# Side-chain replacements in a nanobody directed at a DUF3558 protein

An acidic protein poses a chemical problem for a binder, which must bury nonpolar surface without stranding carboxylates away from water or hydrogen-bond partners. The target here, a DUF3558 domain-containing protein from Nocardiaceae, was rich in aspartate and glutamate, and the binder was a 113-residue nanobody. All structures and binding changes were computed, not measured.

Target sequence: MRKACLTAISVALLVGCSTDITGDAIADSPTDQTFDPCTIPDSTITAAGLDPASKDSMADKGYTTPGWTICGWEGPAGDPWYSFTVYFSETHTLEDVRGNPQNSDFSDVSIAGRTAVVYKVDIVDESDTCDVAFDTASGVATFTVLTLEAGIARSDVCDIAENHVRDVAMAFPAN

Starting nanobody: QVQLQESGGGLVQAGGSLRLSCAASGNALDIWYLGWYRQAPGKEREFVAAISLSGRARYADSVKGRFTISRDNAKNTVYLQMNSLKPEDTAVYYCASLSRSYWGQGTQVTVSS

The predicted pose of the binder on its target:
Amino acid sequence: MRKACLTAISVALLVGCSTDITGDAIADSPTDQTFDPCTIPDSTITAAGLDPASKDSMADKGYTTPGWTICGWEGPAGDPWYSFTVYFSETHTLEDVRGNPQNSDFSDVSIAGRTAVVYKVDIVDESDTCDVAFDTASGVATFTVLTLEAGIARSDVCDIAENHVRDVAMAFPAN
Amino acid sequence: QVQLQESGGGLVQAGGSLRLSCAASGNALDIWYLGWYRQAPGKEREFVAAISLSGRARYADSVKGRFTISRDNAKNTVYLQMNSLKPEDTAVYYCASLSRSYWGQGTQVTVSS
């Protein structure tokens, strides 16, 4: 997370920011091509029927997940009953998603011109869920719709997942 | 992997209160949505409450107004404050990750009449 660039005369070592407790080396900025799902515009989120005020950023809460950047919203706006969570990884692949033993029931689909898979993740029985994933040139995106209360799915969660993926797909790196 | 450890259960008189704790550790995907479920003898496990990383809470109808779920992200701990307890709240209470099939070992709550 931090940076630093420096003259060779840094104080005994290298700089990033001496009083900031963030990470360092400084020297050159890493080239980071990763996509952050939390940059999906609020207007896109609103147009999808999700609540932009419900945006929940893992990084903003001080958590990092190695290899994944994560953001989530709740829907529908006004009377939410599910979450929609977006995950992006520059280092994982769709093959990793297909090979994960927690994932099953894969169906290949086309969403907004992208080849995608719809699948289930082994979760606690009291909730209903559906996942979608697609590759991009910069990494893999995965998406989860999860009911917020057990036993209450007000419509098909896979239809919701596919529709939301269609609504946000333009924000993602190209195939 | 995610690890979930419940504590705070016990015996309490009807109308009393208990506070359950769940210490959670693991990667962020596993702790994004945490919740409480309960199972009484001879019954199916049922949802009690869930809370997102940002603190948005949901409750089963049977506990709304009496139970409050909260979380302290600095301590990676989720709490269930249970007030106005009734004998029908007697159950083993489990902390769970809603997005992964992980359960704690459970903590017994017994409410005597």

Residues were numbered sequentially along each chain, without an antibody numbering scheme. Every replacement was made in the binder, and each mutant was built on the best design so far, termed the baseline. The first baseline was the starting nanobody, which could not be placed reliably on the target.

## The CDR1 and CDR2 face

Benchmarked against the baseline, the R58D mutant ranked lower for predicted binding and was dropped. Neither Arg58 nor Asp58 in CDR2 gave a dependable pose, so contacts could not explain the result. Reversing a positive charge may have been unfavorable against an acidic target.

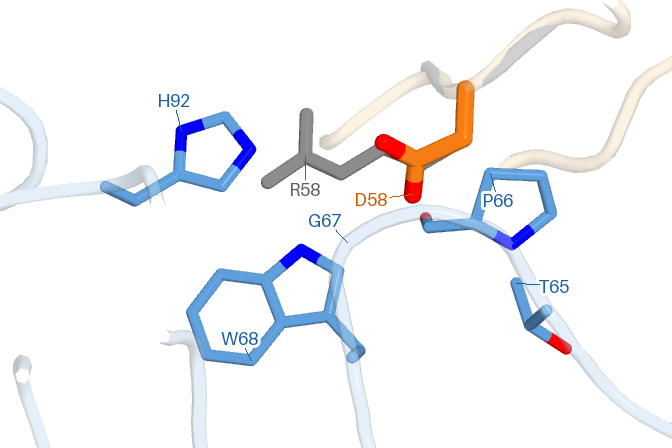
R58D near target Thr65, Trp68 and His92, with the old binder laid onto the new pose, the old side chain in gray, the new one in orange and target residues in blue. Throughout, dashed lines are the polar contacts of just the one model drawn; the text counts only contacts that most of the models share.

The predicted outcome for W32M with R58H was a large gain, and this mutant became the baseline. A defined pose emerged, in which Met32 of CDR1 lay against target Asp56, Met58 and Ile70. Binder His58 hydrogen-bonded to target Glu74 and rested on Pro80 and Leu148. Flexible methionine can mold to an uneven surface, and histidine combines a hydrogen-bond donor with a flat ring, but their contributions were not separable.

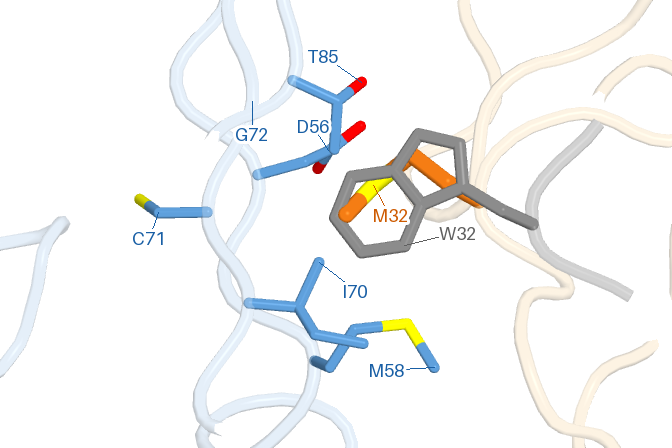
W32M beside target Asp56, Met58, Ile70 and Thr85.

The M32Q/Y33I mutant was predicted to be a much weaker binder than the baseline and was discarded. Gln32 traded methionine's packing for a hydrogen bond to target Tyr87. Binder Tyr33 had hydrogen-bonded to target Glu74 and packed against Ser83 and Leu148, whereas Ile33, lacking both ring and hydroxyl, only grazed Ser83 and Leu146. The pose shifted, and either replacement could have been responsible.

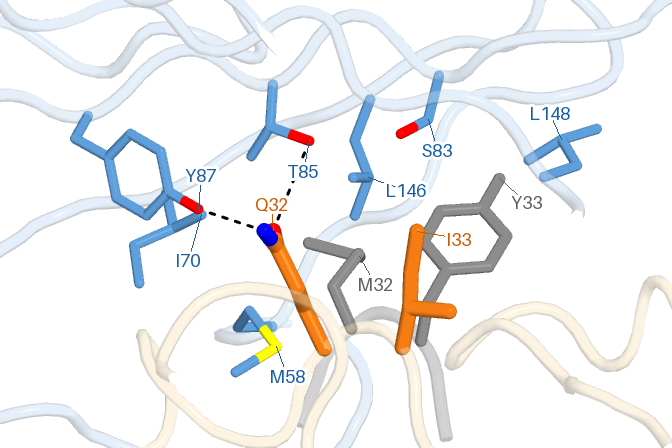
M32Q and Y33I with target Met58, Ile70, Ser83, Tyr87 and Leu148.

## CDR3 and the target strands

For S99L, predicted binding improved, and the replacement was carried forward. Ser99 in CDR3 had made only glancing contacts, while Leu99 settled onto the target strand residues Thr85, Thr144 and Leu146. Threonine methyl groups and a leucine form a largely nonpolar surface, which the longer hydrocarbon side chain probably covered better.

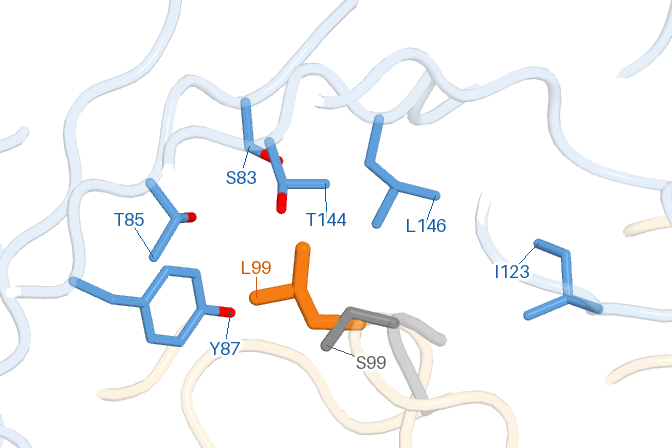
S99L with target Thr85, Thr144 and Leu146.

D30G with S101V appeared to impair binding in the model and was not kept. Asp30 in CDR1 had just brushed target Tyr87, and Gly30 made no persistent contact. In CDR3, Val101 packed against target Asp122 and Ile123 but lacked the hydrogen bond from Ser101 to the Asp122 backbone. Added bulk beside this target loop or a more flexible CDR1 might have caused the decline.

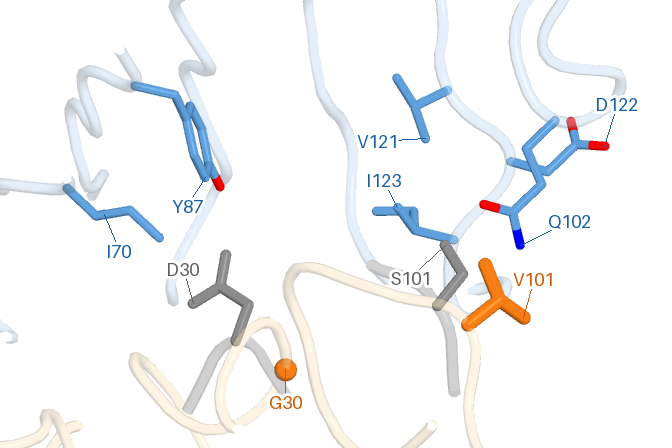
S101V and D30G with target Tyr87, Asp122 and Ile123.

The L98I mutant ranked far below the baseline for computed binding and was rejected. Leu98 in CDR3 had packed against target Leu146, which Ile98 scarcely reached. The pose moved, separating binder Ile31 from target Met58 and binder Met32 from target Asp56. Because these isomers differ only in where they branch, the position seemed to depend on shape as well as hydrophobicity.

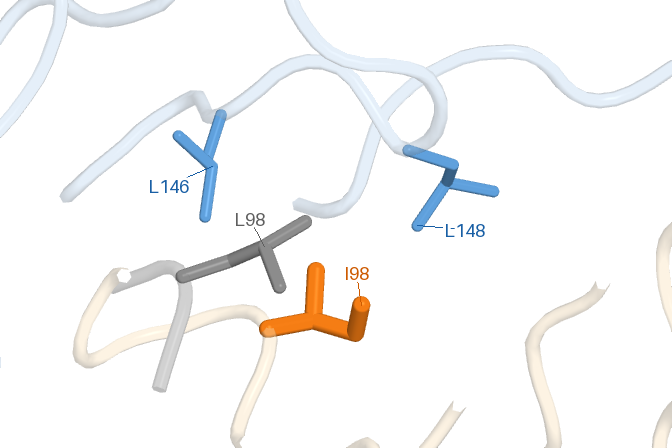
L98I next to target Leu146 and Leu148.

## Both sides of the interface

The predicted outcome for L53M with L98F was a large loss, leaving the baseline unchanged. In CDR2, Met53 preserved the backbone hydrogen bond of Leu53 to target Asp56 and its packing on target Met58, Lys61 and Tyr63, but no longer packed on Asp56. Phe98 only skimmed target Leu146 and nearby loop residues, and binder Leu99 came away from target Thr85. This mutant alone could not apportion the loss.

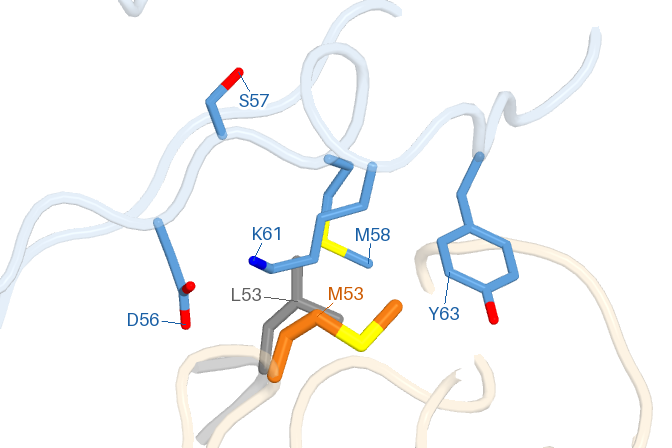
L53M among target Asp56, Met58, Lys61 and Tyr63.

The D30S/S101W mutant was expected to bind far more weakly than the baseline and was set aside. Ser30 had no lasting target contact. Trp101 exchanged serine's hydrogen bond for packing on target Ile123, Val124 and Leu146, while binder Ile31 and Leu53 lost contacts on the other side. The indole may have disturbed the fit, although the removal of Asp30 was again a confounding change.

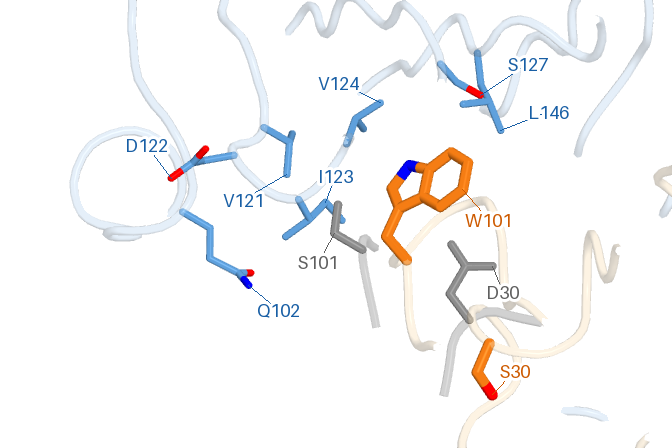
S101W and D30S with target Asp122, Ile123, Val124 and Leu146.

For D30Q with L53I, predicted binding weakened sharply, and the baseline stood. Gln30 found no stable partner. Ile53 lay against the same target residues as Leu53 but lost the backbone hydrogen bond to target Asp56. The pose shifted, and binder Met32 left target Asp56 and Ile70. Branching close to the backbone may have hindered that hydrogen bond, though L53I was not tested alone.

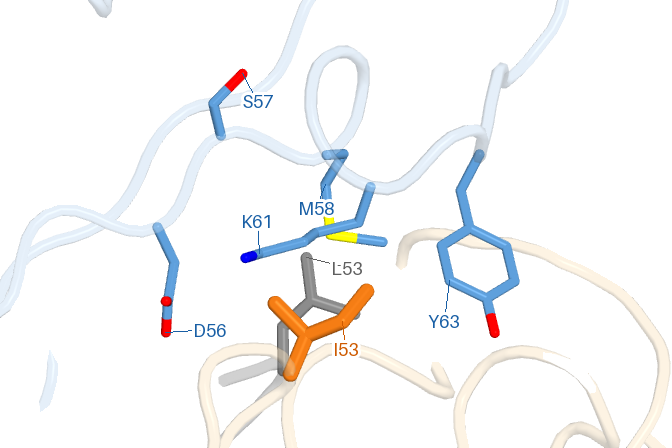
L53I with target Asp56, Met58, Lys61 and Tyr63.

L98F alone appeared to impair modelled binding severely and was also dropped. Phe98 made only marginal contact with target Ser127 and Leu146, and binder Leu99 lost its packing on target Thr85 and Thr144. This replacement was therefore sufficient for a large loss, leaving the effect of L53M unresolved. Like isoleucine, the rigid ring apparently could not reproduce leucine's fit.

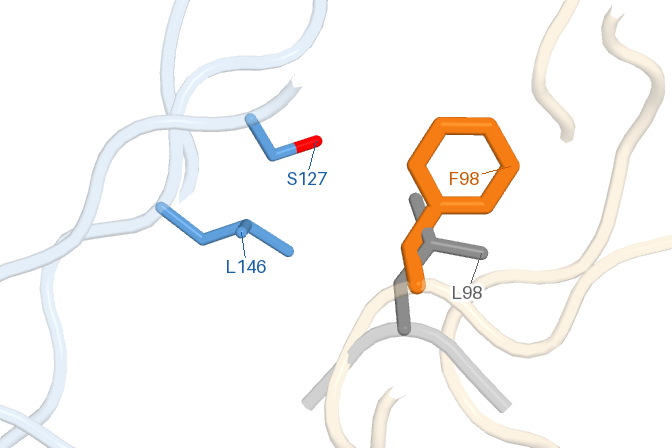
L98F near target Ser127 and Leu146.

Against the baseline, the L53M/R56F mutant ranked much lower for predicted binding and was not retained. No reliable pose remained, so the new contacts were unknown. Binder Arg56 in CDR2 had lain along target Ser54 and formed a salt bridge with target Glu74, which phenylalanine cannot do. That was a plausible cause, but L53M could also have contributed.

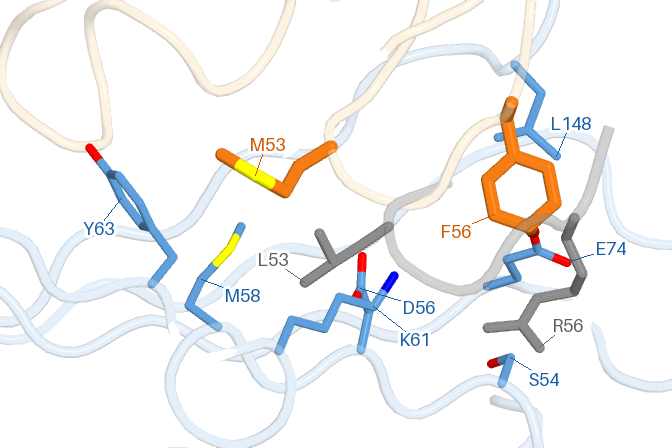
L53M and R56F with target Ser54, Asp56, Tyr63 and Glu74.

## The flanking loops and the region around target Glu74

The computed outcome for A28T with S101G was a gain, and both replacements entered the baseline. Ala28 in CDR1 had only grazed target Thr65, whereas Thr28 packed on target Tyr63 and hydrogen-bonded to the backbone of Thr64. Gly101 gave up serine's hydrogen bond, keeping light contact with target Asp122, Ile123 and Val124. Binder Glu44 also no longer lay near the like-charged target Glu126. New contacts, extra room or reduced repulsion could each have helped.

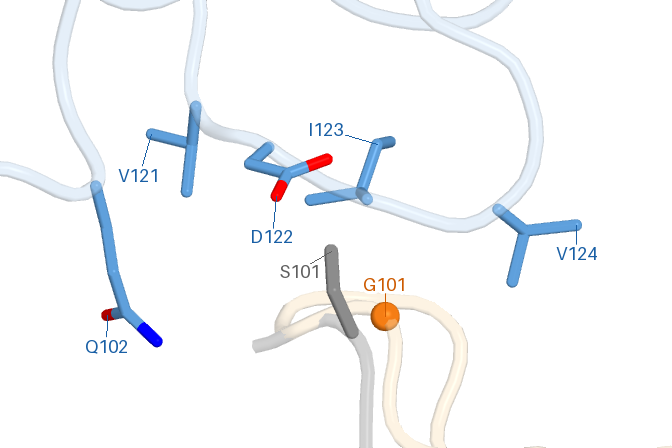
S101G beside target Asp122, Ile123 and Val124.

The H58D/G101V mutant was predicted to be by far the weaker binder, and the baseline was kept. The model no longer settled on a pose. Asp58 would have put a carboxylate where histidine had hydrogen-bonded to target Glu74, probably causing repulsion, while Val101 added bulk where glycine had none. Both residues had appeared in earlier unfavorable mutants, and their effects here were inseparable.

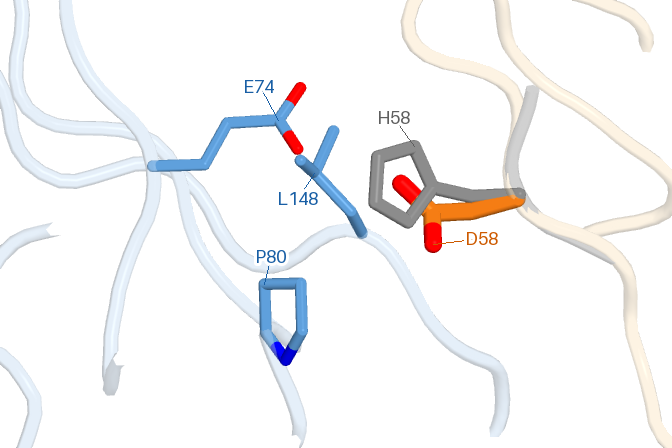
H58D with target Glu74, Pro80 and Leu148, the mutant laid onto the earlier design's pose.

For Y33H with Y102F, predicted binding fell steeply, and neither replacement was adopted. His33 retained the hydrogen bond to target Glu74 but lost tyrosine's packing on Glu74, Ser83, Leu146 and Leu148. In CDR3, Tyr102 and Phe102 were both peripheral, brushing target Gln102 and Ile123, respectively. The contacts pointed toward the smaller ring at binder position 33, without isolating it.

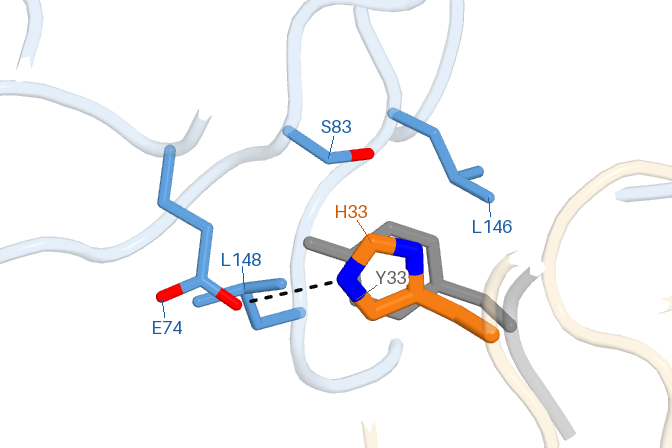
Y33H with target Glu74, Ser83, Leu146 and Leu148.

T28P with M32F appeared to have little effect on predicted binding, so the baseline was not replaced. Pro28 stayed against target Tyr63 but lost the hydrogen bond to Thr64. Phe32 kept methionine's contacts and extended to target Cys71, Gly72 and Thr85, while binder Leu53 lost its packing on target Asp56. Either both replacements were tolerated or their effects offset each other.

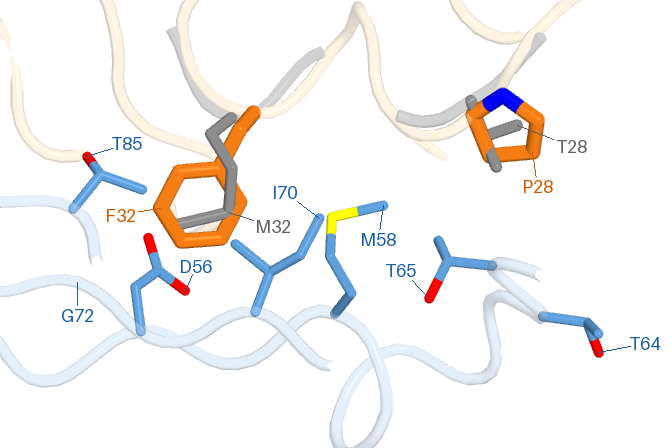
M32F and T28P with target Asp56, Met58, Thr64, Ile70 and Thr85.

## The resulting interface

The best design carried A28T, W32M, R58H, S99L and S101G. It had a confidently modelled interface and ranked far above the starting nanobody for predicted binding.

Final nanobody: QVQLQESGGGLVQAGGSLRLSCAASGNTLDIMYLGWYRQAPGKEREFVAAISLSGRAHYADSVKGRFTISRDNAKNTVYLQMNSLKPEDTAVYYCASLLRGYWGQGTQVTVSS

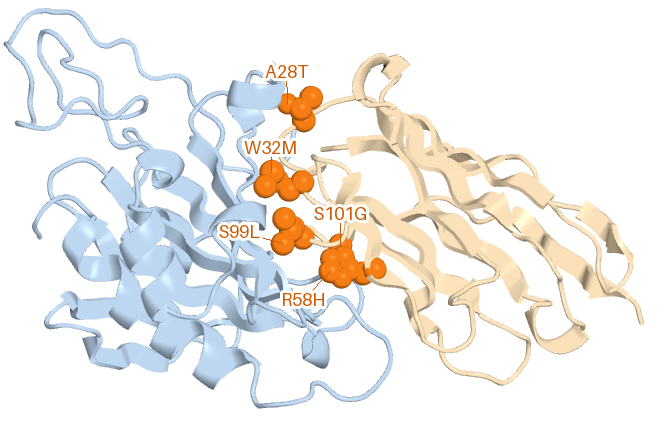
The final complex, with the target in pale blue, the binder in pale orange and side chains that differ from the start as orange spheres.

The predictions favored nonpolar packing alongside polar partners for the target's carboxylates. Target Glu74 was met by binder Tyr33, Arg56 and His58, which supplied hydrogen bonds, a positive charge and ring packing on target Leu148. Target Asp56 hydrogen-bonded with binder Ser52, Ser54 and the backbone of Leu53. The patch around target Met58, Tyr63 and Ile70 suited the hydrophobic binder residues Leu29, Ile31, Leu53 and Met32, with phenylalanine a possible alternative at 32 and threonine fitting at 28. Leucines at binder positions 98 and 99, covering target Leu146, Thr85 and Thr144, had the most direct support from single replacements.

The predictions disfavored isoleucine or phenylalanine at binder position 98 and aspartate at 58. Less certainly, because the replacements came in pairs, they argued against bulk at 101, glutamine at 32, a smaller side chain at 33, and replacing binder Asp30, Leu53 or Arg56.